# Nanobody mutations against a pentatricopeptide repeat protein

A tryptophan on a short strand, beside a proline-rich loop and a hydrophobic helical surface, marks this site on a pentatricopeptide repeat-containing protein from flowering plants (Mesangiospermae). The binder is a nanobody, numbered sequentially rather than by an antibody scheme. All structures and binding outcomes here are computed, not measured.

Target sequence: MDYHLNKGDMKSVVYCVDRGMKKGKSHARIWLPPPNVVKSIMQYFEDKKDVNGAEKFIEVLKTVQPELPTEVFEALIRTYAASGKTSPGMRLRLKMENATVNEATEKLLDQVCAE

Starting nanobody: QVQLQESGGGLVQAGGSLRLSCAASGGTGDIYAMAWFRQAPGKAREFAAGIEVETGTTDYEDSVKGRFTISRDNAKNTMYLQMNSLKPEDTAVYYCAAGEAYPFVILKIEAQYRYWGKGTQVTVSS

Predicted starting complex, target first:
Amino acid sequence: MDYHLNKGDMKSVVYCVDRGMKKGKSHARIWLPPPNVVKSIMQYFEDKKDVNGAEKFIEVLKTVQPELPTEVFEALIRTYAASGKTSPGMRLRLKMENATVNEATEKLLDQVCAE
Amino acid sequence: QVQLQESGGGLVQAGGSLRLSCAASGGTGDIYAMAWFRQAPGKAREFAAGIEVETGTTDYEDSVKGRFTISRDNAKNTMYLQMNSLKPEDTAVYYCAAGEAYPFVILKIEAQYRYWGKGTQVTVSS
Repeated sequence: MDYHLNKGDMKSVVYCVDRGMKKGKSHARIWLPPPNVVKSIMQYFEDKKDVNGAEKFIEVLKTVQPELPTEVFEALIRTYAASGKTSPGMRLRLKMENATVNEATEKLLDQVCAE
Repeated sequence: QVQLQESGGGLVQAGGSLRLSCAASGGTGDIYAMAWFRQAPGKAREFAAGIEVETGTTDYEDSVKGRFTISRDNAKNTMYLQMNSLKPEDTAVYYCAAGEAYPFVILKIEAQYRYWGKGTQVTVSS
């Protein structure tokens, strides 16, 4: 599956390259990102209040990491809250992801799930 | 094991130019992003410029946009930073960095870069 992020919607370049998953002739190796890299990228989007970038990154991350750490969803929720944007289905999404967020993040869910 | 060697640093007067080089050697086939970070005395290391190897996509820290140009010679596994209109604020140790091929690239994020050079000093006098 190829993921492409719209560079014009973000201040930073997020580039998704589908390597090694295609039937092609590519010999490029795609590395599983270590937890500190994932955390740093989620923090970057939170600092920018960039929900769209955070969501696109999560989509790309799930192509190589089907089960994401709860901390990723905590950062996403904080990003929604900081931006003032909402995701009404977030409680259901957390259940489907088996993610039990911490108490501070739980307090944000009424705001984030509004609508 | 990837090894990075910077060169081209030095002393230059404000308004002048320098060109930094970073030669990569070793197991470079897994390198998909390269960048220059800089560290001024007493300050945290910060992103200056980066390039994605496969696409040539570049990114720059706002304070250097329009003055610095990053490029790469794929045949030589060498990255360059052309620095024009240099200011005293550009004085720093400049580090070459290289990162592995993740399914994503955010050039500004230091955590993505596994390999680092020893740095080259750039000093811009008034």

Initially, the binder's CDR3 covers target Trp31 and the helices, while its CDR2 forms salt bridges with target Arg19. Each step mutates the parent sequence, the best binder so far, and is compared with it.

## 1. p.Tyr32Lys + p.Leu107Lys

Binder Tyr32 in CDR1 rests against target Arg19 and Ala28, while Leu107 in CDR3 grazes target Val13. Predicted binding is sharply reduced, and no reliable pose emerges. Lysine may be repelled by target Arg19, though either mutation could be responsible.

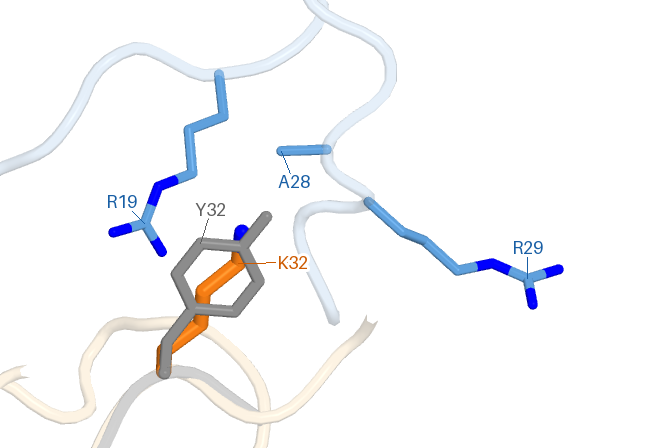
p.Tyr32Lys overlaid on the parent pose near target Arg19, Ala28 and Arg29, with the old side chain gray, the new one orange and target residues blue. Each close-up shows one of several predicted models, with close polar atoms joined by dashes; the text counts only contacts that most of the models share.

## 2. p.Pro103Thr + p.Ile106Leu

In CDR3, binder Pro103 contacts target Ile30, Val60 and Val64 and makes a backbone hydrogen bond with target Val17. Binder Ile106 meets target Val14, Ile41, Tyr44 and Phe45. The calculation strongly disfavors the pair and cannot place the binder confidently. Lost proline rigidity or altered branching at 106 could spoil the hydrophobic fit.

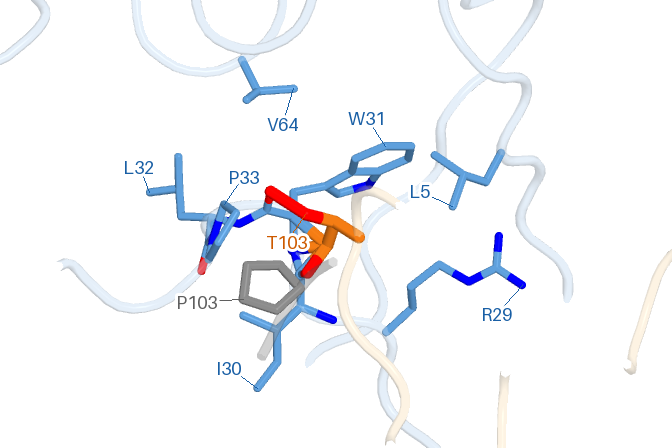
p.Pro103Thr near target Ile30, Trp31, Pro33 and Val64.

## 3. p.Phe104Tyr + p.Lys108Arg

Binder Phe104 lies against target Pro33, Val37, Ile41 and Phe57, and its CDR3 neighbor Lys108 brushes target Ser12. Predicted binding is improved, and both mutations enter the parent sequence.

The binder shifts, bringing Tyr104 against target Phe45, Phe57 and Val60, and Arg108 against target Tyr44. Binder Pro103 gains target Pro33 but loses Val60 and the Val17 hydrogen bond. Aromatic packing and arginine's flat charged group meeting a ring may both contribute.

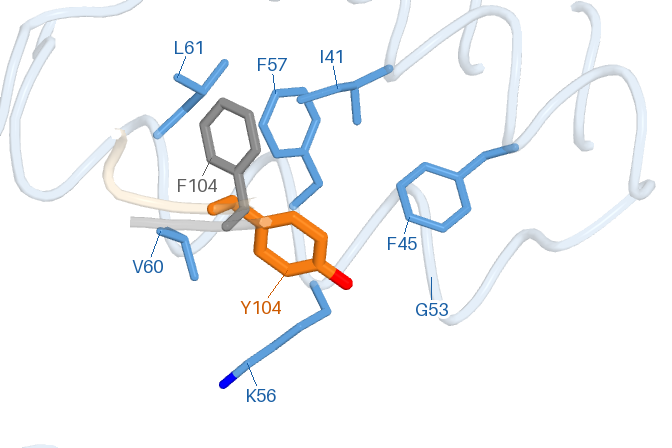
p.Phe104Tyr among target Ile41, Phe45, Phe57 and Val60.

## 4. p.Ala33Ile

Binder Ala33 in CDR1 has no persistent target contact. Isoleucine is favored by the calculation and carried forward. The pose moves, yet Ile33 also lacks a stable contact. The interface offers no explanation, although extra bulk might support the binder's loops.

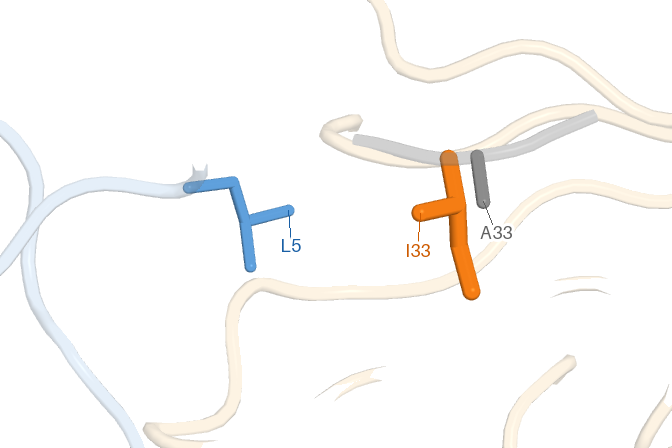
p.Ala33Ile with target Leu5.

## 5. p.Tyr32Asp + p.Ile106Thr

Binder Tyr32 now touches target Ala28, and Ile106 sits against target Tyr44 and Phase-adjacent Phe45. Predicted binding is greatly reduced, leaving no dependable pose. Both replacements are smaller and more polar, so lost hydrophobic packing at either position is plausible.

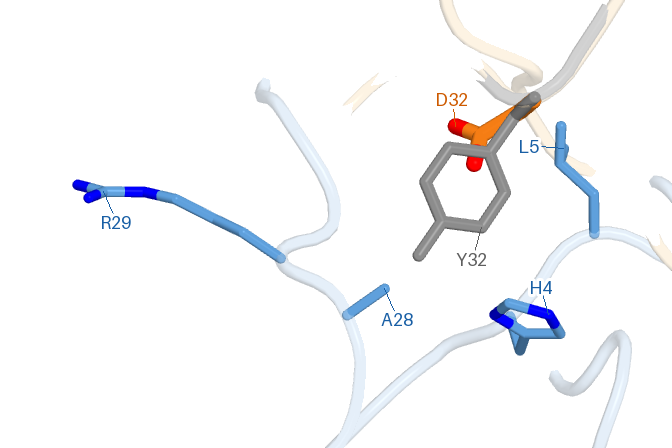
p.Tyr32Asp overlaid on the parent pose near target Ala28 and Arg29.

## 6. p.Gly29Ser + p.Gln112Met

Binder Gly29 in CDR1 makes no lasting contact, while Gln112 in CDR3 skims target Val37 and Ile41. The calculation favors this pair, which joins the parent sequence.

In the shifted pose, Met112 packs against target Ile41 and Ser29 still has no regular partner. Binder Glu54 gains packing with target Lys25, while Arg108 leaves target Tyr44. Methionine probably suits this nonpolar patch better than glutamine, though its contribution is not isolated.

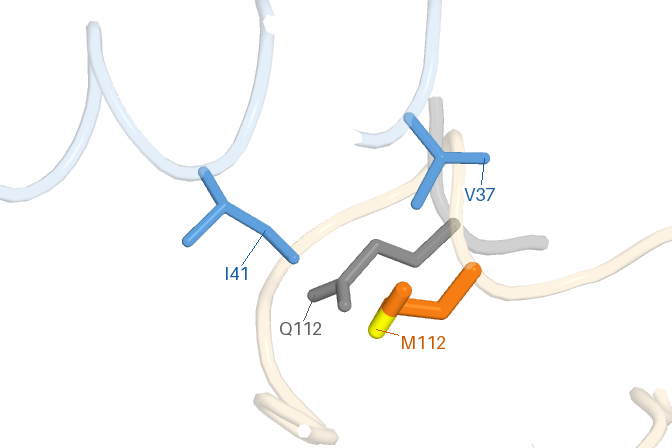
p.Gln112Met beside target Val37 and Ile41.

## 7. p.Pro103Ala

Binder Pro103 nestles among target Ile30, Pro33 and Val64. With alanine, predicted binding is heavily reduced. The pose changes: Ala103 forms a backbone hydrogen bond with target Trp31 but loses proline's packing, and binder Tyr102 loses target Leu32. The bond apparently cannot compensate for a smaller side chain and a looser loop.

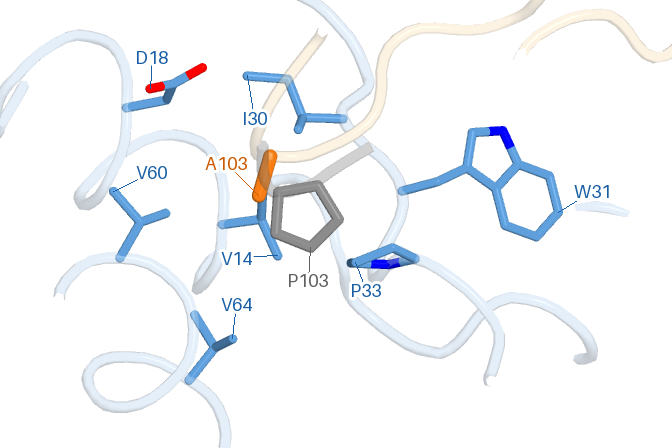
p.Pro103Ala near target Ile30, Trp31, Pro33 and Val64.

## 8. p.Val53Trp

Binder Val53 in CDR2 has no consistent target partner. Predicted binding is essentially unchanged, so the parent sequence stays. Trp53 finds no partner either, which may explain why its bulk is tolerated, although binder Glu54 stops packing against target Lys25.

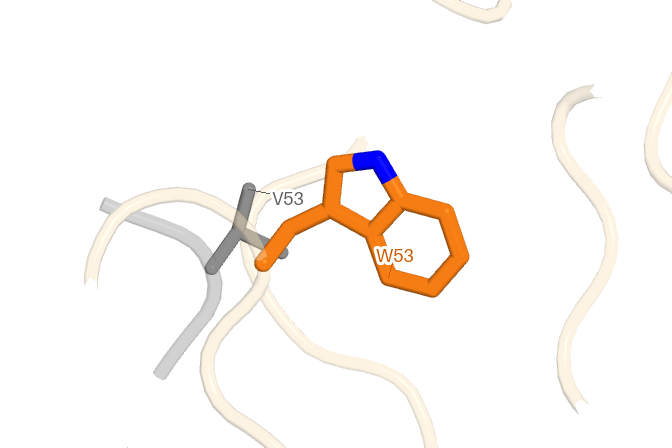
p.Val53Trp, with no target residue close enough to draw.

## 9. p.Thr55Leu + p.Ala111Leu

Binder Thr55 in CDR2 now lacks a stable contact, while Ala111 in CDR3 lightly touches target Asn36, Val37 and Ser40. This pair is strongly disfavored and yields no convincing pose. Leucine at 111 may crowd the target helix, but an effect at 55 cannot be excluded.

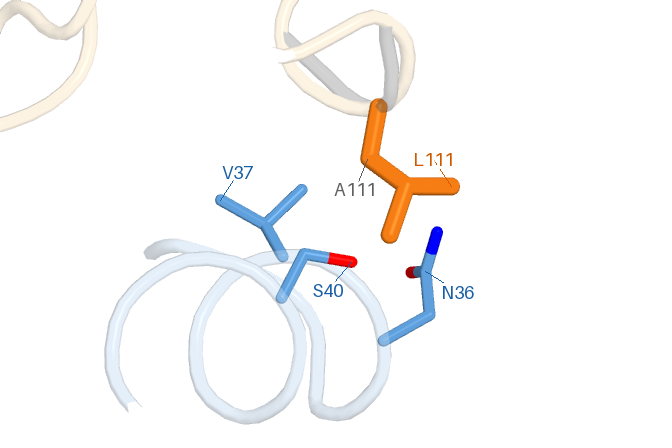
p.Ala111Leu overlaid on the parent pose beside target Asn36, Val37 and Ser40.

## 10. p.Val53Trp + p.Glu54Asp

Binder Val53 still has no regular contact, whereas Glu54 packs and forms a salt bridge with target Lys25. Predicted binding is improved, and both mutations are kept.

Asp54 instead packs and pairs with target Arg19, while Trp53 remains unengaged. Because tryptophan alone is about neutral, aspartate probably drives the gain, possibly with help from its neighbor. The shorter acid may meet arginine with better geometry.

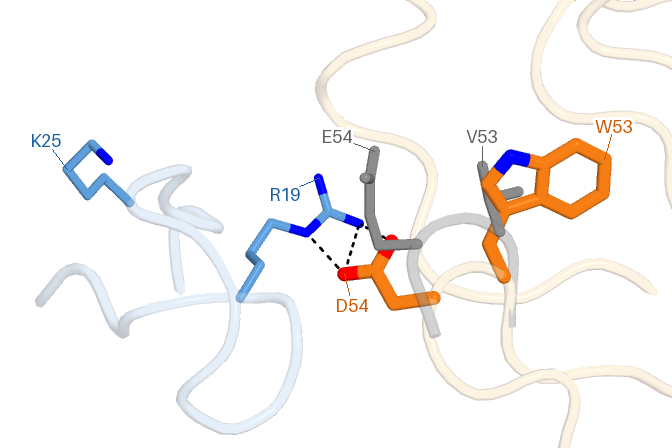
p.Glu54Asp and p.Val53Trp with target Arg19 and Lys25.

## 11. p.Asp30Asn + p.Arg114Lys

Binder Asp30 in CDR1 forms a salt bridge with target Arg29, while Arg114 in CDR3 has no sustained contact. Predicted binding is markedly reduced. The binder moves, Asn30 only grazes target Arg29 and Trp31, and Lys114 remains unengaged. Losing the charge pair is the likelier cause.

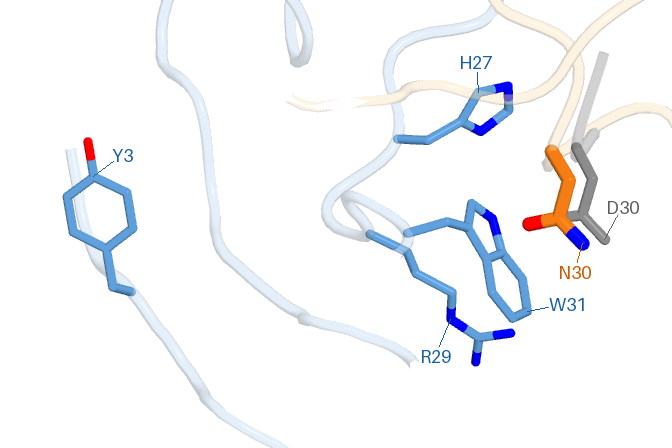
p.Asp30Asn near target Arg29 and Trp31.

## 12. p.Ala101Pro + p.Arg114Asp

Binder Ala101 in CDR3 touches target Ile30 and makes a backbone hydrogen bond with target Trp31. Binder Arg114 has no fixed partner. The calculation heavily disfavors the variant, and its placement is uncertain. Proline lacks an amide hydrogen and restricts the backbone, so it may disrupt this pairing; the charge reversal could also matter.

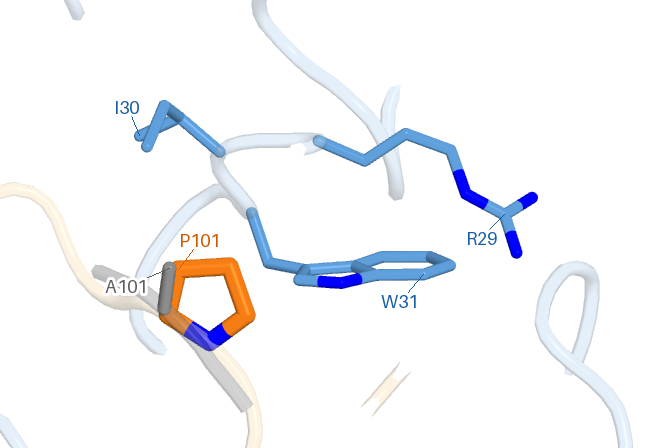
p.Ala101Pro overlaid on the parent pose beside target Ile30 and Trp31.

## 13. p.Pro103Val

Binder Pro103 again starts against target Ile30, Pro33 and Val64. Predicted binding is reduced, though less severely than with alanine earlier. In a shifted pose, Val103 keeps those partners and adds target Val60 and a backbone hydrogen bond with target Trp31. Contacts alone do not explain the decline, which suggests that proline's backbone constraint matters alongside its bulk.

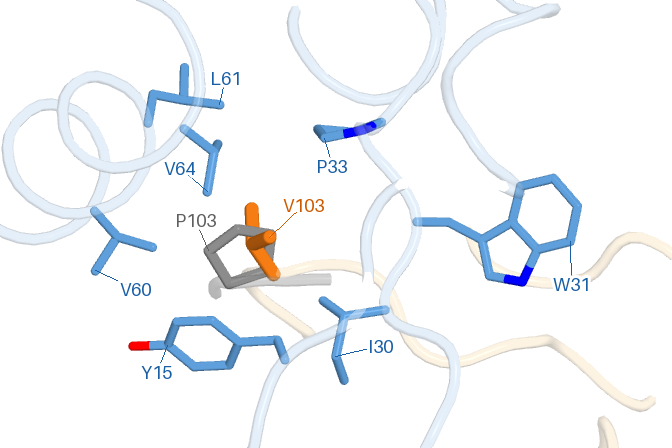
p.Pro103Val among target Ile30, Trp31, Pro33, Val60 and Val64.

## 14. p.Asp30Asn + p.Tyr104Ile

Binder Asp30 pairs with target Arg29, and Tyr104 contacts target Phe45, Phe57 and Val60. Together the mutations are strongly disfavored.

The binder repositions, leaving Asn30 without a partner and Ile104 against target Val14, Cys16 and Phe57. Binder Pro103 regains its backbone bond with target Val17, while Ala101 loses target Ile30. Removing either the charge or the aromatic ring could account for the result.

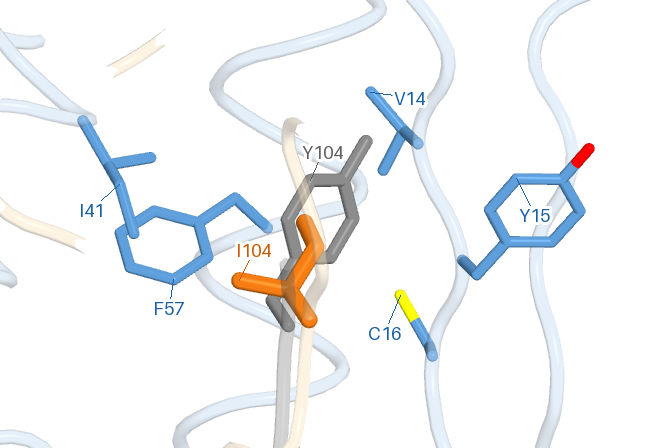
p.Tyr104Ile near target Val14, Cys16 and Phe57, with the parent overlaid on the new pose.

## 15. p.Tyr102Arg + p.Arg114Tyr

Binder Tyr102 in CDR3 spreads across target Trp31, Leu32, Pro33, Pro34 and Val37, while Arg114 makes no steady contact. Predicted binding is greatly reduced, with no trustworthy pose. Arginine probably fits this nonpolar surface poorly, although position 114 again complicates the reading.

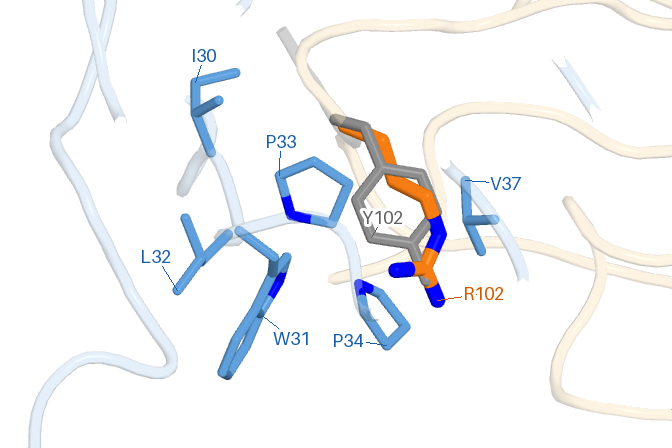
p.Tyr102Arg overlaid on the parent pose near target Trp31, Pro33, Pro34 and Val37.

## 16. p.Ser29Asn + p.Tyr104Leu

Binder Ser29 now brushes target Arg19 and Arg29, and Tyr104 rests against target Phe45, Phe57 and Val60. The calculation strongly disfavors the pair and settles on no reliable pose. Leucine may be a poor substitute for a ring among phenylalanines, though asparagine could contribute.

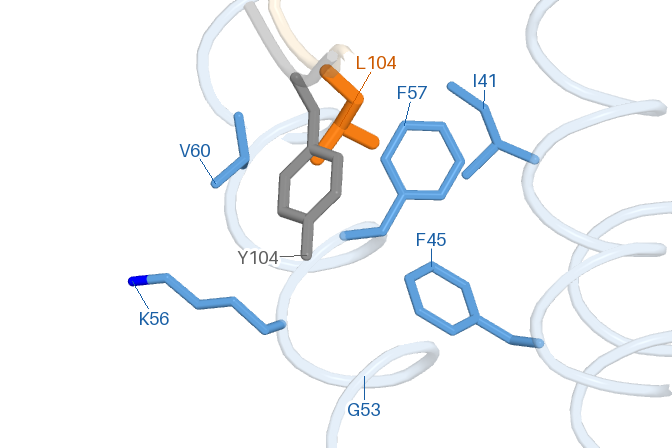
p.Tyr104Leu overlaid on the parent pose among target Phe45, Phe57 and Val60.

## The resulting design

The best design comes from step 10 and carries p.Gly29Ser + p.Ala33Ile + p.Val53Trp + p.Glu54Asp + p.Phe104Tyr + p.Lys108Arg + p.Gln112Met. Its predicted binding is greatly improved over the start, and its interface is modelled confidently.

Final nanobody: QVQLQESGGGLVQAGGSLRLSCAASGGTSDIYIMAWFRQAPGKAREFAAGIEWDTGTTDYEDSVKGRFTISRDNAKNTMYLQMNSLKPEDTAVYYCAAGEAYPYVILRIEAMYRYWGKGTQVTVSS

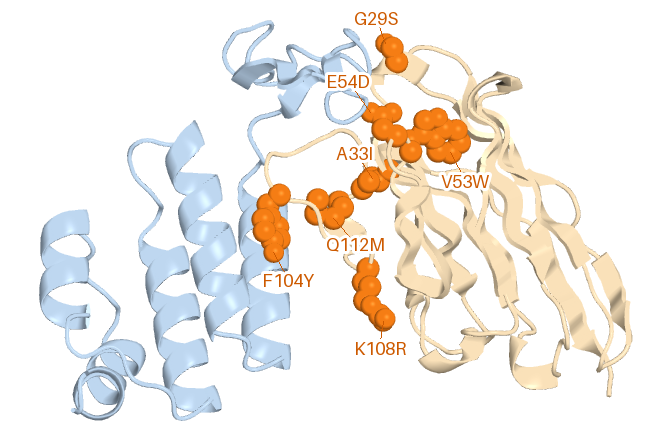
The final complex, with the target pale blue, the binder pale orange and side chains differing from the start as orange spheres.

## What this target wants

The predictions favor a largely hydrophobic CDR3. Binder Glu100 and Tyr102 cover target Trp31, Ala101 pairs with its backbone, and rigid Pro103 fits among target Ile30, Pro33 and Val64. Position 104 appears to need an aromatic ring against target Phe45 and Phe57. Nonpolar binder residues 106, 109 and 112 cover the helix bearing target Ile41, Tyr44 and Phe45.

At the edge, the calculation favors binder aspartates at 30 and 54, facing target Arg29 and Arg19. It also favors isoleucine at binder position 33, for unclear reasons.

The clearest change to avoid is replacing binder Pro103. Evidence from paired mutations argues more tentatively against neutralizing Asp30, charging 32 or 102, placing proline at 101, making 104 aliphatic, altering Ile106 or enlarging Ala111.